The target is the YscO family type III secretion system apparatus protein from Rhodospirillales, possibly one domain of it.

Target sequence: MTVVIELLRIKEFRESQAETEVRRRRSRLAEVARKLQQMQSDLVDFQKWSQERELASFNDMRGRMVRLRDLERLRAQISEWRNHERNLEQGVEEAERQRRQAAQEMDTAVGLLHEAGRQKNKFTELVRIYSQELQQELERREELETEEFRPTERGDDEWEQDGDDTGSLLN

The binder is a 64-residue minibinder, and this starting design is the first parent: MSNEEEYDALALVFELMELFLDHIERSMRRDKNASPEAIKQFRKYKKRVIKMMEKLLKKAKKKI

Folding the sequences together gives this model.
């Protein structure tokens, strides 16, 4: 009995640890998802800003004489903006990889919690069965102790049990 | 202006033309109202213009 109860306490502790780990992984996933959303918003904002700036730059050259140095400056500026956009896109891709990893880690933690719960439930049932058997044994011994200590009186005042004590199963 | 300088200037102008054509295509893809067929036709047009610019650059390089 004591060993089974101790094992149940260990399984309850392991389930509690698994629950804590699920909460930790859920918080991590939420943090990474917020970062991904912010990076996606930054990308969209830059795309809108740079599209407007590129159009303005091309319009500024309409109908004017410009030096080759001015054209090279524009080419370099547009290239810088497109490089920055590419860097933002790479950041979104990396953040998305991190979100997928965090989601996988949470799924793994949830699976471990489910297994810990199954183990705890198994030992909960074992304790219940063993406690029921012990209770039945204690009740049986109390009946025997009462019969052993029944006083024998002068005058043959002893009780006999009625009939055979059949093991007939009652439904 | 030397032939080398003329080639470099033409290459710069054509590079800017390609960036502008790319700008138009990117603007069309980001426009929810743009039809996929119009984008497809613009890409076809852009490829033709780029091909023509490559031919002109090759001719200019032969002068060097």
């Amino acid at each position: 009995m004591t060993v089974v109860i101790e094992l149940l306490r260990i399984k309850e502790f392991r389930e509690s640890q698994a629950e804590t780990e699920v909460r930790r992984r859920r918080s991590r996933l939420a943090e990474v998802a917020r970062k991904l959303q912010q990076m996606q918003s930054d990308l969209v904002d830059f795309q809108k800003w740079s599209q407007e700036r590129e159009l303005a730059s091309f319009n500024d050259m309409r109908g004017r004489m410009v030096r080759l140095r001015d054209l090279e400056r524009l080419r370099a500026q547009i290239s810088e903006w497109r490089n920055h956009e590419r860097n933002l896109e790479q950041g979104v891709e990396e953040a998305e990889r991190q979100r997928r990893q965090a989601a996988q880690e949470m799924d793994t933690a949830v699976g471990l919690l489910h297994e810990a719960g199954r183990q705890k439930n198994k030992f909960t049932e074992l304790v219940r069965i063993y406690s029921q058997e012990l209770q039945q044994e204690l009740e049986r011994r109390e009946e025997l102790e009462t019969e052993e200590f029944r006083p024998t009186e002068r005058g043959d005042d002893e009780w006999e049990q009625d009939g055979d004590d059949t093991g007939s199963l009652l439904n | 202006m030397s032939n080398e300088e003329e080639y470099d200037a033409l290459a710069l102008v054509f590079e800017l033309m390609e960036l502008f054509l790319d700008h138009i295509e990117r603007s069309m893809r980001r426009d929810k109202n743009a039809s996929p067929e119009a984008i497809k036709q613009f890409r076809k047009y852009k490829k033709r213009v780029i091909k023509m610019m490559e031919k002109l650059l090759k001719k200019a390089k032969k002068k060097i």

Everything said here about structure or binding comes from computation; none of it has been measured in an experiment.

The first mutant carries S2T, a replacement in the loop at the binder's N-terminus. It is expected to leave binding about unchanged, and the parent stays as it is. Ser2 has no steady contact with the target, and neither does Thr2. Both side chains are small and carry a hydroxyl group, so the swap alters little even locally. With no target residue in reach, a neutral prediction is unsurprising.

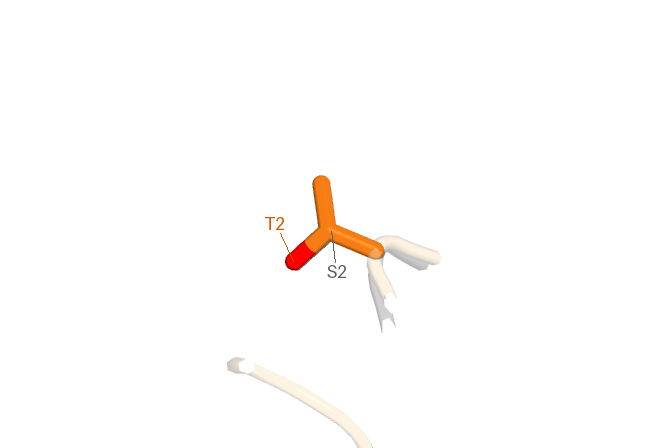
S2T in close-up, with the old side chain in gray and the new one in orange; target residues are blue where drawn, but none is close enough here. In every panel, a dashed line is a polar contact in that particular model; the description keeps to bonds found in a majority of the models.

The next mutant is E15D, on the binder's first helix. This replacement is expected to help, and the mutant becomes the new parent. Glu15 packs against the target's Arg75 and forms a salt bridge with it. Asp15 does the same: the negative charge is kept on a side chain one carbon shorter. Because the modelled contacts are the same before and after, they do not explain the gain. They show only that the shorter acid can still pair with Arg75.

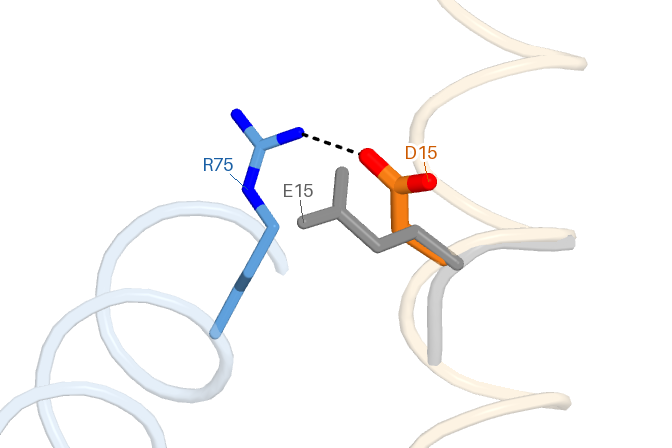
E15D in close-up, with the target's Arg75.

L16Q/F20L changes two neighboring positions on the same face of helix 1. The double mutant is predicted to diminish binding severely, so the parent with Asp15 is kept. In that parent, Leu16 packs on the target's Leu71, Leu74 and Arg75, while Phe20 packs on Phe58. For the mutant, the model does not settle on a trustworthy placement, so no new contacts can be read. A likely reason is that polar Gln16 suits the oily Leu71 and Leu74 poorly, while Leu20 gives up an aromatic ring facing Phe58. The two effects cannot be separated.

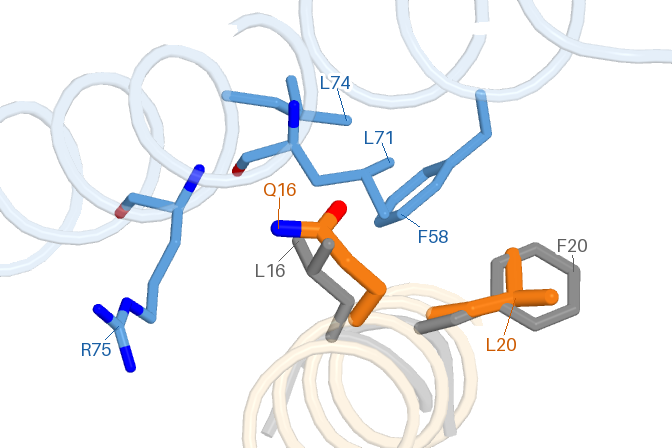
L16Q/F20L laid onto the parent's pose, with the target's Phe58, Leu71, Leu74 and Arg75.

D15L/L19V puts an uncharged side chain at position 15 and a shorter, branched one at position 19. Predicted affinity is far lower, and the parent does not change. Asp15 has its salt bridge with the target's Arg75; Leu19 packs on Arg75 and Ile78, and its backbone hydrogen-bonds to Arg82. The mutant's placement is too uncertain to show what replaces these contacts. Losing the negative charge opposite Arg75 probably contributes, but Val19 arrives at the same time and its share is unknown.

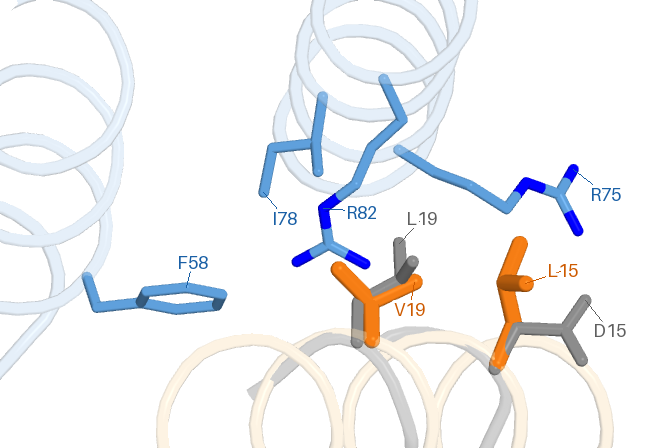
D15L/L19V laid onto the parent's pose, with the target's Phe58, Arg75, Ile78 and Arg82.

L12W tests a large aromatic side chain one helical turn before position 16. The replacement is expected to hurt badly, and the parent is retained. Leu12 packs on the target's Leu71, Glu72 and Arg75. No reliable arrangement emerges for Trp12. Tryptophan is oily enough for this neighborhood, so its much greater bulk is the more plausible problem.

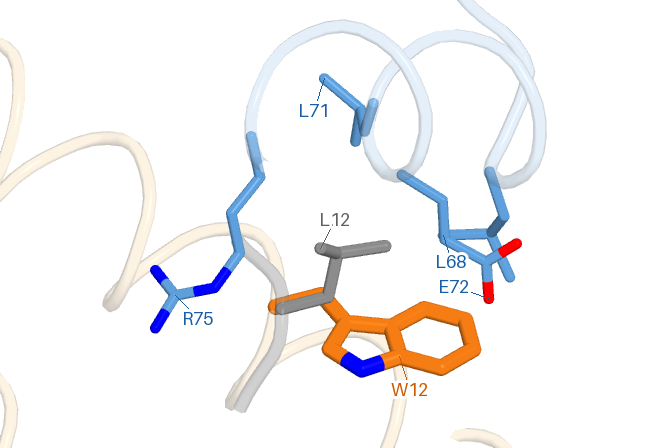
L12W in close-up, with the target's Leu68, Leu71, Glu72 and Arg75.

A9N/L12F returns to position 12 with a smaller aromatic ring and adds a polar side chain at position 9. This mutant, too, is predicted to bind far more weakly than the parent, which remains in place. Ala9 packs on the target's Leu68, and Leu12 on Leu71, Glu72 and Arg75; the mutant's own contacts cannot be assigned with confidence. Asn9 brings polarity beside an oily leucine and Phe12 brings extra bulk. Either could be at fault, and this pair does not say which.

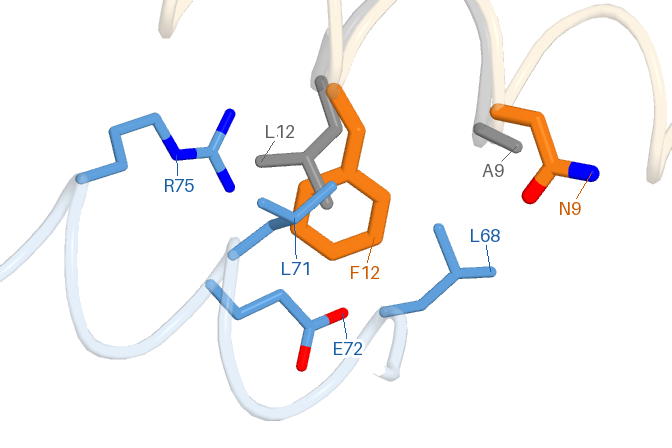
A9N/L12F laid onto the parent's pose, with the target's Leu68, Leu71, Glu72 and Arg75.

L16V/R30M trims a hydrophobic side chain in the middle of helix 1 and swaps a charged one for an oily one further along. Together the replacements are predicted to boost binding, and this mutant becomes the parent. Leu16 packs on the target's Leu71, Leu74 and Arg75, whereas Val16 keeps only Leu71. Arg30 packs on Gln47 and pairs with Glu85; Met30 gives up that salt bridge and packs on Lys48 and Gln51 instead. Elsewhere, the binder's Leu12 now also reaches Leu68, and Arg26 gains a hydrogen bond to Gln51 while no longer packing on Arg82. The new contacts of Met30 and Leu12 may offset what is lost, but the gain belongs to the pair, not to either replacement alone.

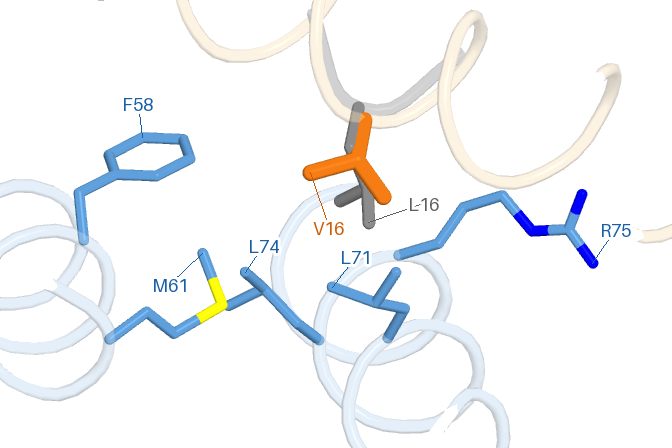
The L16V part of the double mutant, with the target's Phe58, Met61, Leu71, Leu74 and Arg75.

L19H/R26M is built on the parent that now holds Asp15, Val16 and Met30. It is expected to hurt binding greatly, and that parent stays. Leu19 packs on the target's Arg75 and Ile78, with its backbone hydrogen-bonded to Arg82. Arg26 hydrogen-bonds to Gln51 and forms a salt bridge with Glu85, although it also sits near the like-charged Arg82. The mutant has no dependable placement. His19 is more polar than leucine, and Met26 cannot pair with Glu85, so both changes are plausible causes.

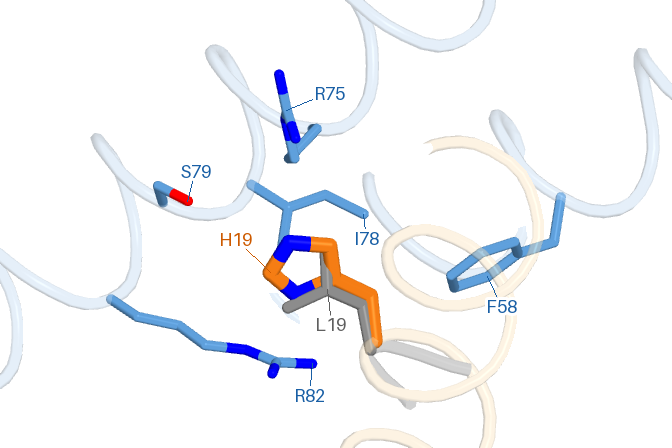
The L19H part of the double mutant laid onto the parent's pose, with the target's Phe58, Arg75, Ile78, Ser79 and Arg82.

L19W examines position 19 by itself, exchanging leucine for a much larger aromatic residue. Predicted affinity is far lower, and the parent is unchanged. This time the contacts can be read: Trp19 packs on the target's Ile78 and Ser79, but the packing on Arg75 and the backbone hydrogen bond to Arg82 are both gone. The size of the tryptophan side chain probably keeps the helix from sitting as it does in the parent.

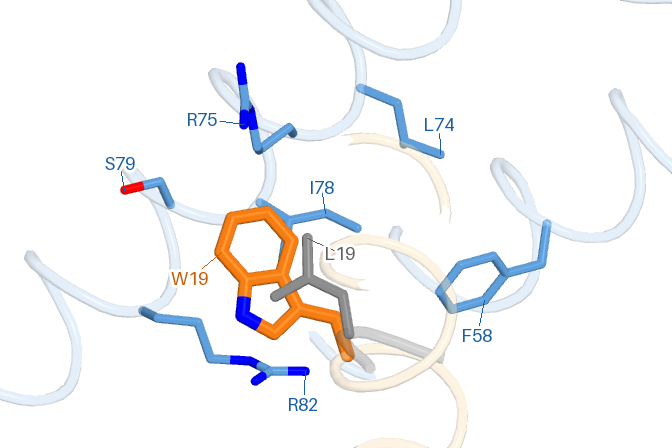
L19W in close-up, with the target's Phe58, Leu74, Arg75, Ile78, Ser79 and Arg82.

E4Q/R43K joins a replacement near the start of helix 1 to one on helix 2. The mutant is predicted to bind about as well as the parent, which is kept. Glu4 and Arg43 have no steady contact with the target, and the same holds for Gln4 and Lys43. One replacement removes a negative charge and the other preserves a positive one. Away from the interface, neither change is expected to matter much.

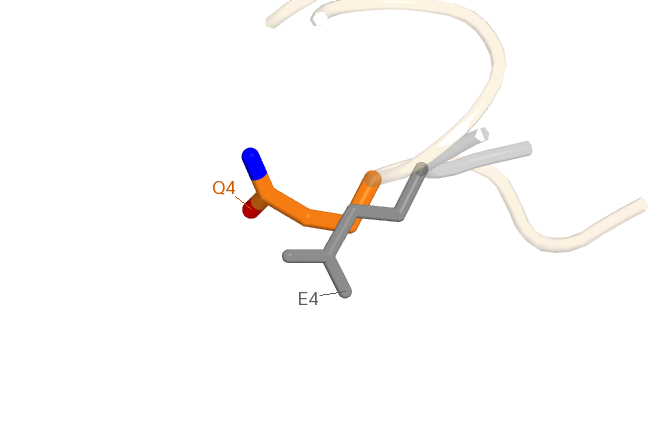
The E4Q part of the double mutant; no target residue is close enough to be drawn.

L19W/R26Y places two large aromatic residues on helix 1. The pair is expected to weaken binding drastically, leaving the parent as before. Leu19 contributes its packing on the target's Arg75 and Ile78 and its backbone hydrogen bond to Arg82; Arg26 contributes a hydrogen bond to Gln51 and a salt bridge with Glu85. The complex is not modelled with confidence, so the fate of these contacts is unclear. L19W is already predicted to be very damaging alone, and Tyr26 lacks the positive charge that pairs with Glu85. How much the second replacement adds cannot be told.

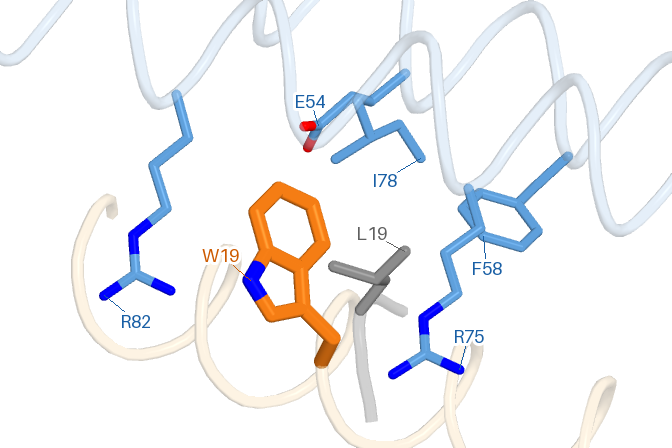
The L19W part of the double mutant, with the target's Glu54, Phe58, Arg75, Ile78 and Arg82.

V16I adds one carbon to the side chain at position 16. Binding is predicted to be essentially level with the parent, so Val16 stays. Val16 packs on the target's Leu71; Ile16 also reaches Leu74 and Arg75. Nearby, the binder's Arg26 gains packing on Gln51 and Arg82 but loses its hydrogen bond to Gln51. The wider packing may be balanced by that loss. Both side chains are oily and branched, and either appears acceptable beside Leu71.

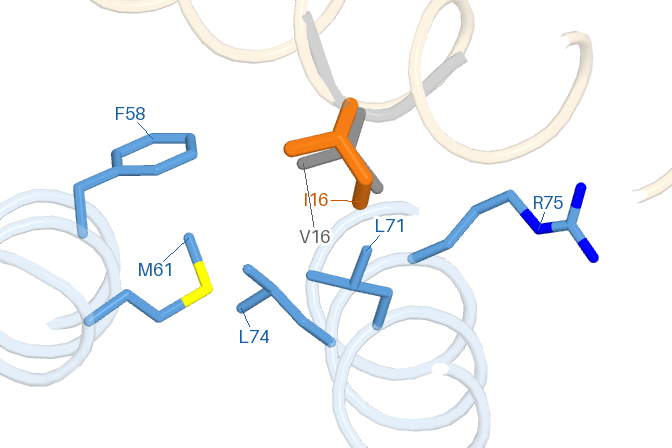
V16I in close-up, with the target's Phe58, Met61, Leu71, Leu74 and Arg75.

H23K replaces an aromatic, polar side chain with a long, positively charged one. The mutant is predicted to bind far less well, and the parent holds. His23 packs on the target's Gln51, Glu54, Leu55 and Phe58, and its side chain hydrogen-bonds to Gln51 and Glu54; its backbone also hydrogen-bonds to Gln51. Lys23 has no settled placement. A positive charge might seem welcome near Glu54, but lysine has no aromatic ring to pack among these residues, which may be why it falls short.

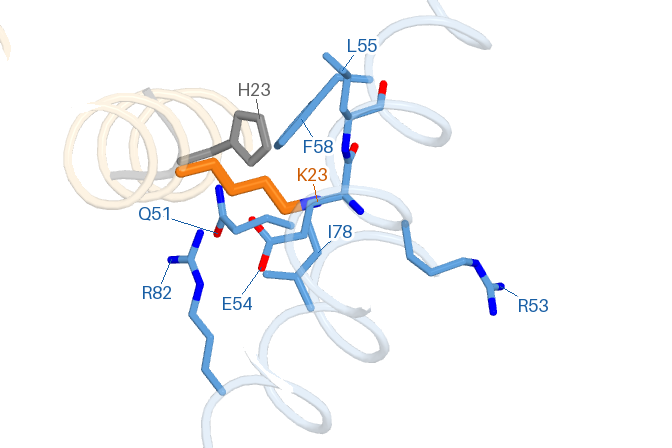
H23K laid onto the parent's pose, with the target's Gln51, Arg53, Glu54, Leu55, Phe58, Ile78 and Arg82.

A9Y/H23V combines a large aromatic residue at position 9 with a small oily one at position 23. It is predicted to diminish binding by a wide margin, and the parent is not replaced. Tyr9 still packs on the target's Leu68, as Ala9 does. Val23 keeps the backbone hydrogen bond to Gln51 and packs on Glu54 and Leu55, but its side chain makes no hydrogen bonds and the contact with Phe58 is lost. Val16 picks up Phe58, while Leu19's backbone bond to Arg82 and the hydrogen bonds of Arg26 and Ser27 to Gln51 disappear. Valine's lack of polar groups is a plausible part of the trouble, though Tyr9 may share the blame.

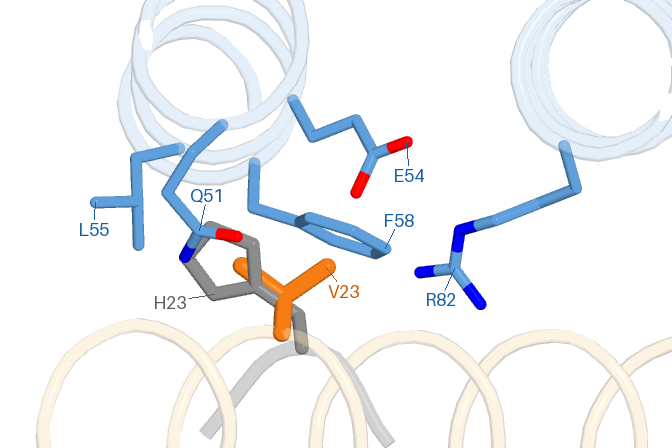
The H23V part of the double mutant, with the target's Gln51, Glu54, Leu55, Phe58 and Arg82.

L19M exchanges leucine for another flexible, oily side chain. It is expected neither to help nor to hurt noticeably, and Leu19 remains in the parent. Met19 keeps the packing on the target's Arg75 and Ile78 and the backbone hydrogen bond to Arg82, and adds packing on Ser79 and Arg82. The binder's Arg26 loses its hydrogen bond to Gln51. Methionine is similar to leucine in size and oiliness, which probably explains why the site tolerates it.

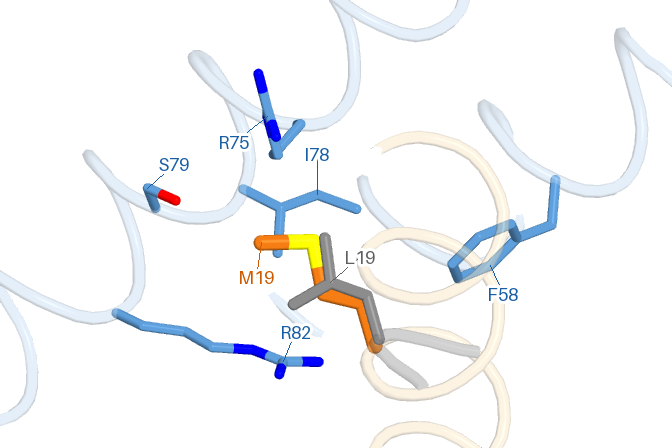
L19M in close-up, with the target's Phe58, Arg75, Ile78, Ser79 and Arg82.

L12R puts a long, positively charged side chain at position 12. The replacement is expected to hurt, plainly though not drastically, and the parent stands. In this parent Leu12 packs on the target's Leu68, Leu71, Glu72 and Arg75. Arg12 forms a salt bridge with Glu72, but the packing is gone. One favorable charge pair apparently does not repay the loss of an oily side chain beside two leucines.

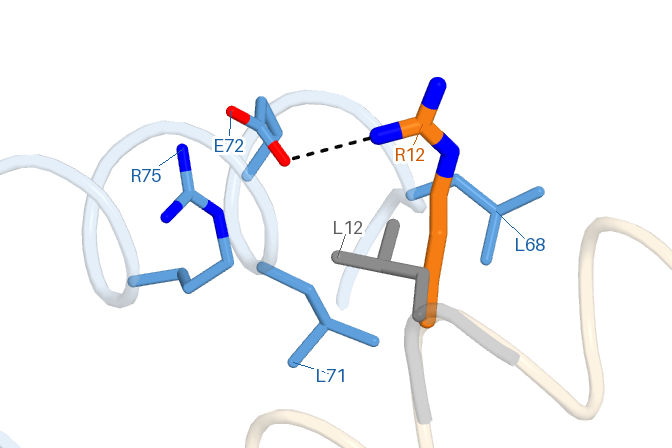
L12R in close-up, with the target's Leu68, Leu71, Glu72 and Arg75.

L12D tries the opposite charge at the same position. Here predicted affinity is far lower, and the parent keeps Leu12. The packing of Leu12 on the target's Leu68, Leu71, Glu72 and Arg75 vanishes, and Asp12 sits close to Glu72, which carries the same negative charge. Repulsion added to the lost oily contact is a reasonable explanation.

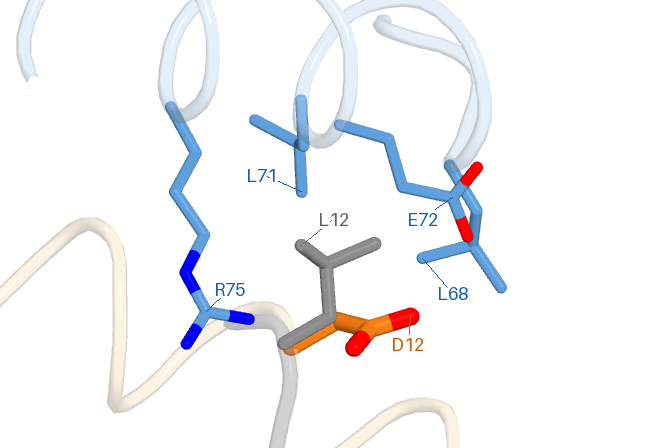
L12D in close-up, with the target's Leu68, Leu71, Glu72 and Arg75.

S2T is made again, now on the parent with Asp15, Val16 and Met30. Predicted binding stays about the same, and the parent keeps Ser2. Neither Ser2 nor Thr2 steadily touches the target. The binder's Arg26 gains packing on Gln51, but this distant shift brings no clear predicted benefit.

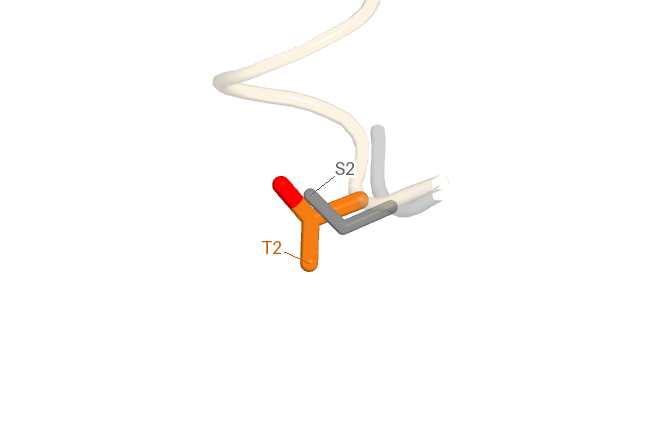
S2T on the later parent; no target residue is close enough to be drawn.

The best design overall is therefore the parent carrying E15D, L16V and R30M. Its predicted affinity is far higher than that of the starting design, and its interface is modelled with confidence.

Final sequence: MSNEEEYDALALVFDVMELFLDHIERSMRMDKNASPEAIKQFRKYKKRVIKMMEKLLKKAKKKI

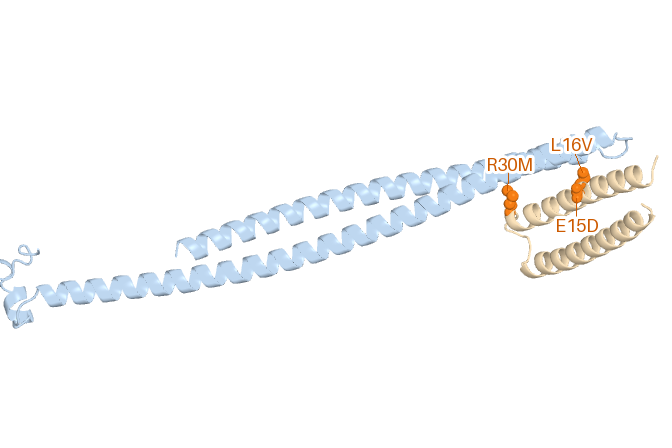
The whole final complex, with the target in pale blue, the binder in pale orange and the side chains that differ from the start as orange spheres.

For this target, the predictions favor a binder whose first helix lays an oily stripe, edged with well-placed charges, against the target's helices. Position 12 calls for leucine beside the target's Leu68 and Leu71: either charge is predicted to hurt there, as is tryptophan, and phenylalanine fails in company with A9N. Position 19 favors a flexible, oily side chain of medium size. Leucine and methionine serve about equally well, while tryptophan is predicted to be very damaging; valine and histidine appear only in failed pairs, so their own effects remain open.

Position 16 accepts valine or isoleucine near Leu71, and broader packing brings no clear gain. Glutamine there is doubtful, having been tried only alongside F20L. The same pair leaves Phe20's importance unproven, though its packing on Phe58 is a reason to keep it. Position 23 favors histidine, which combines aromatic packing with hydrogen bonds to Gln51 and Glu54; lysine is predicted to be a poor substitute, and valine fares badly together with A9Y.

At position 15, a short acid facing Arg75 is favored. Arg26, which pairs with Glu85, seems worth keeping, although its replacements were never tested alone. Met30 belongs to a favorable pair with Val16, so its separate value is uncertain. Small Ala9 fits beside Leu68, but its alternatives were also tested only in pairs. Changes at positions 2, 4 and 43, away from the target, are expected to matter little. Above all, the predictions advise against bulky aromatics at positions 12 and 19, and against giving up oily contact at position 12 for a charge.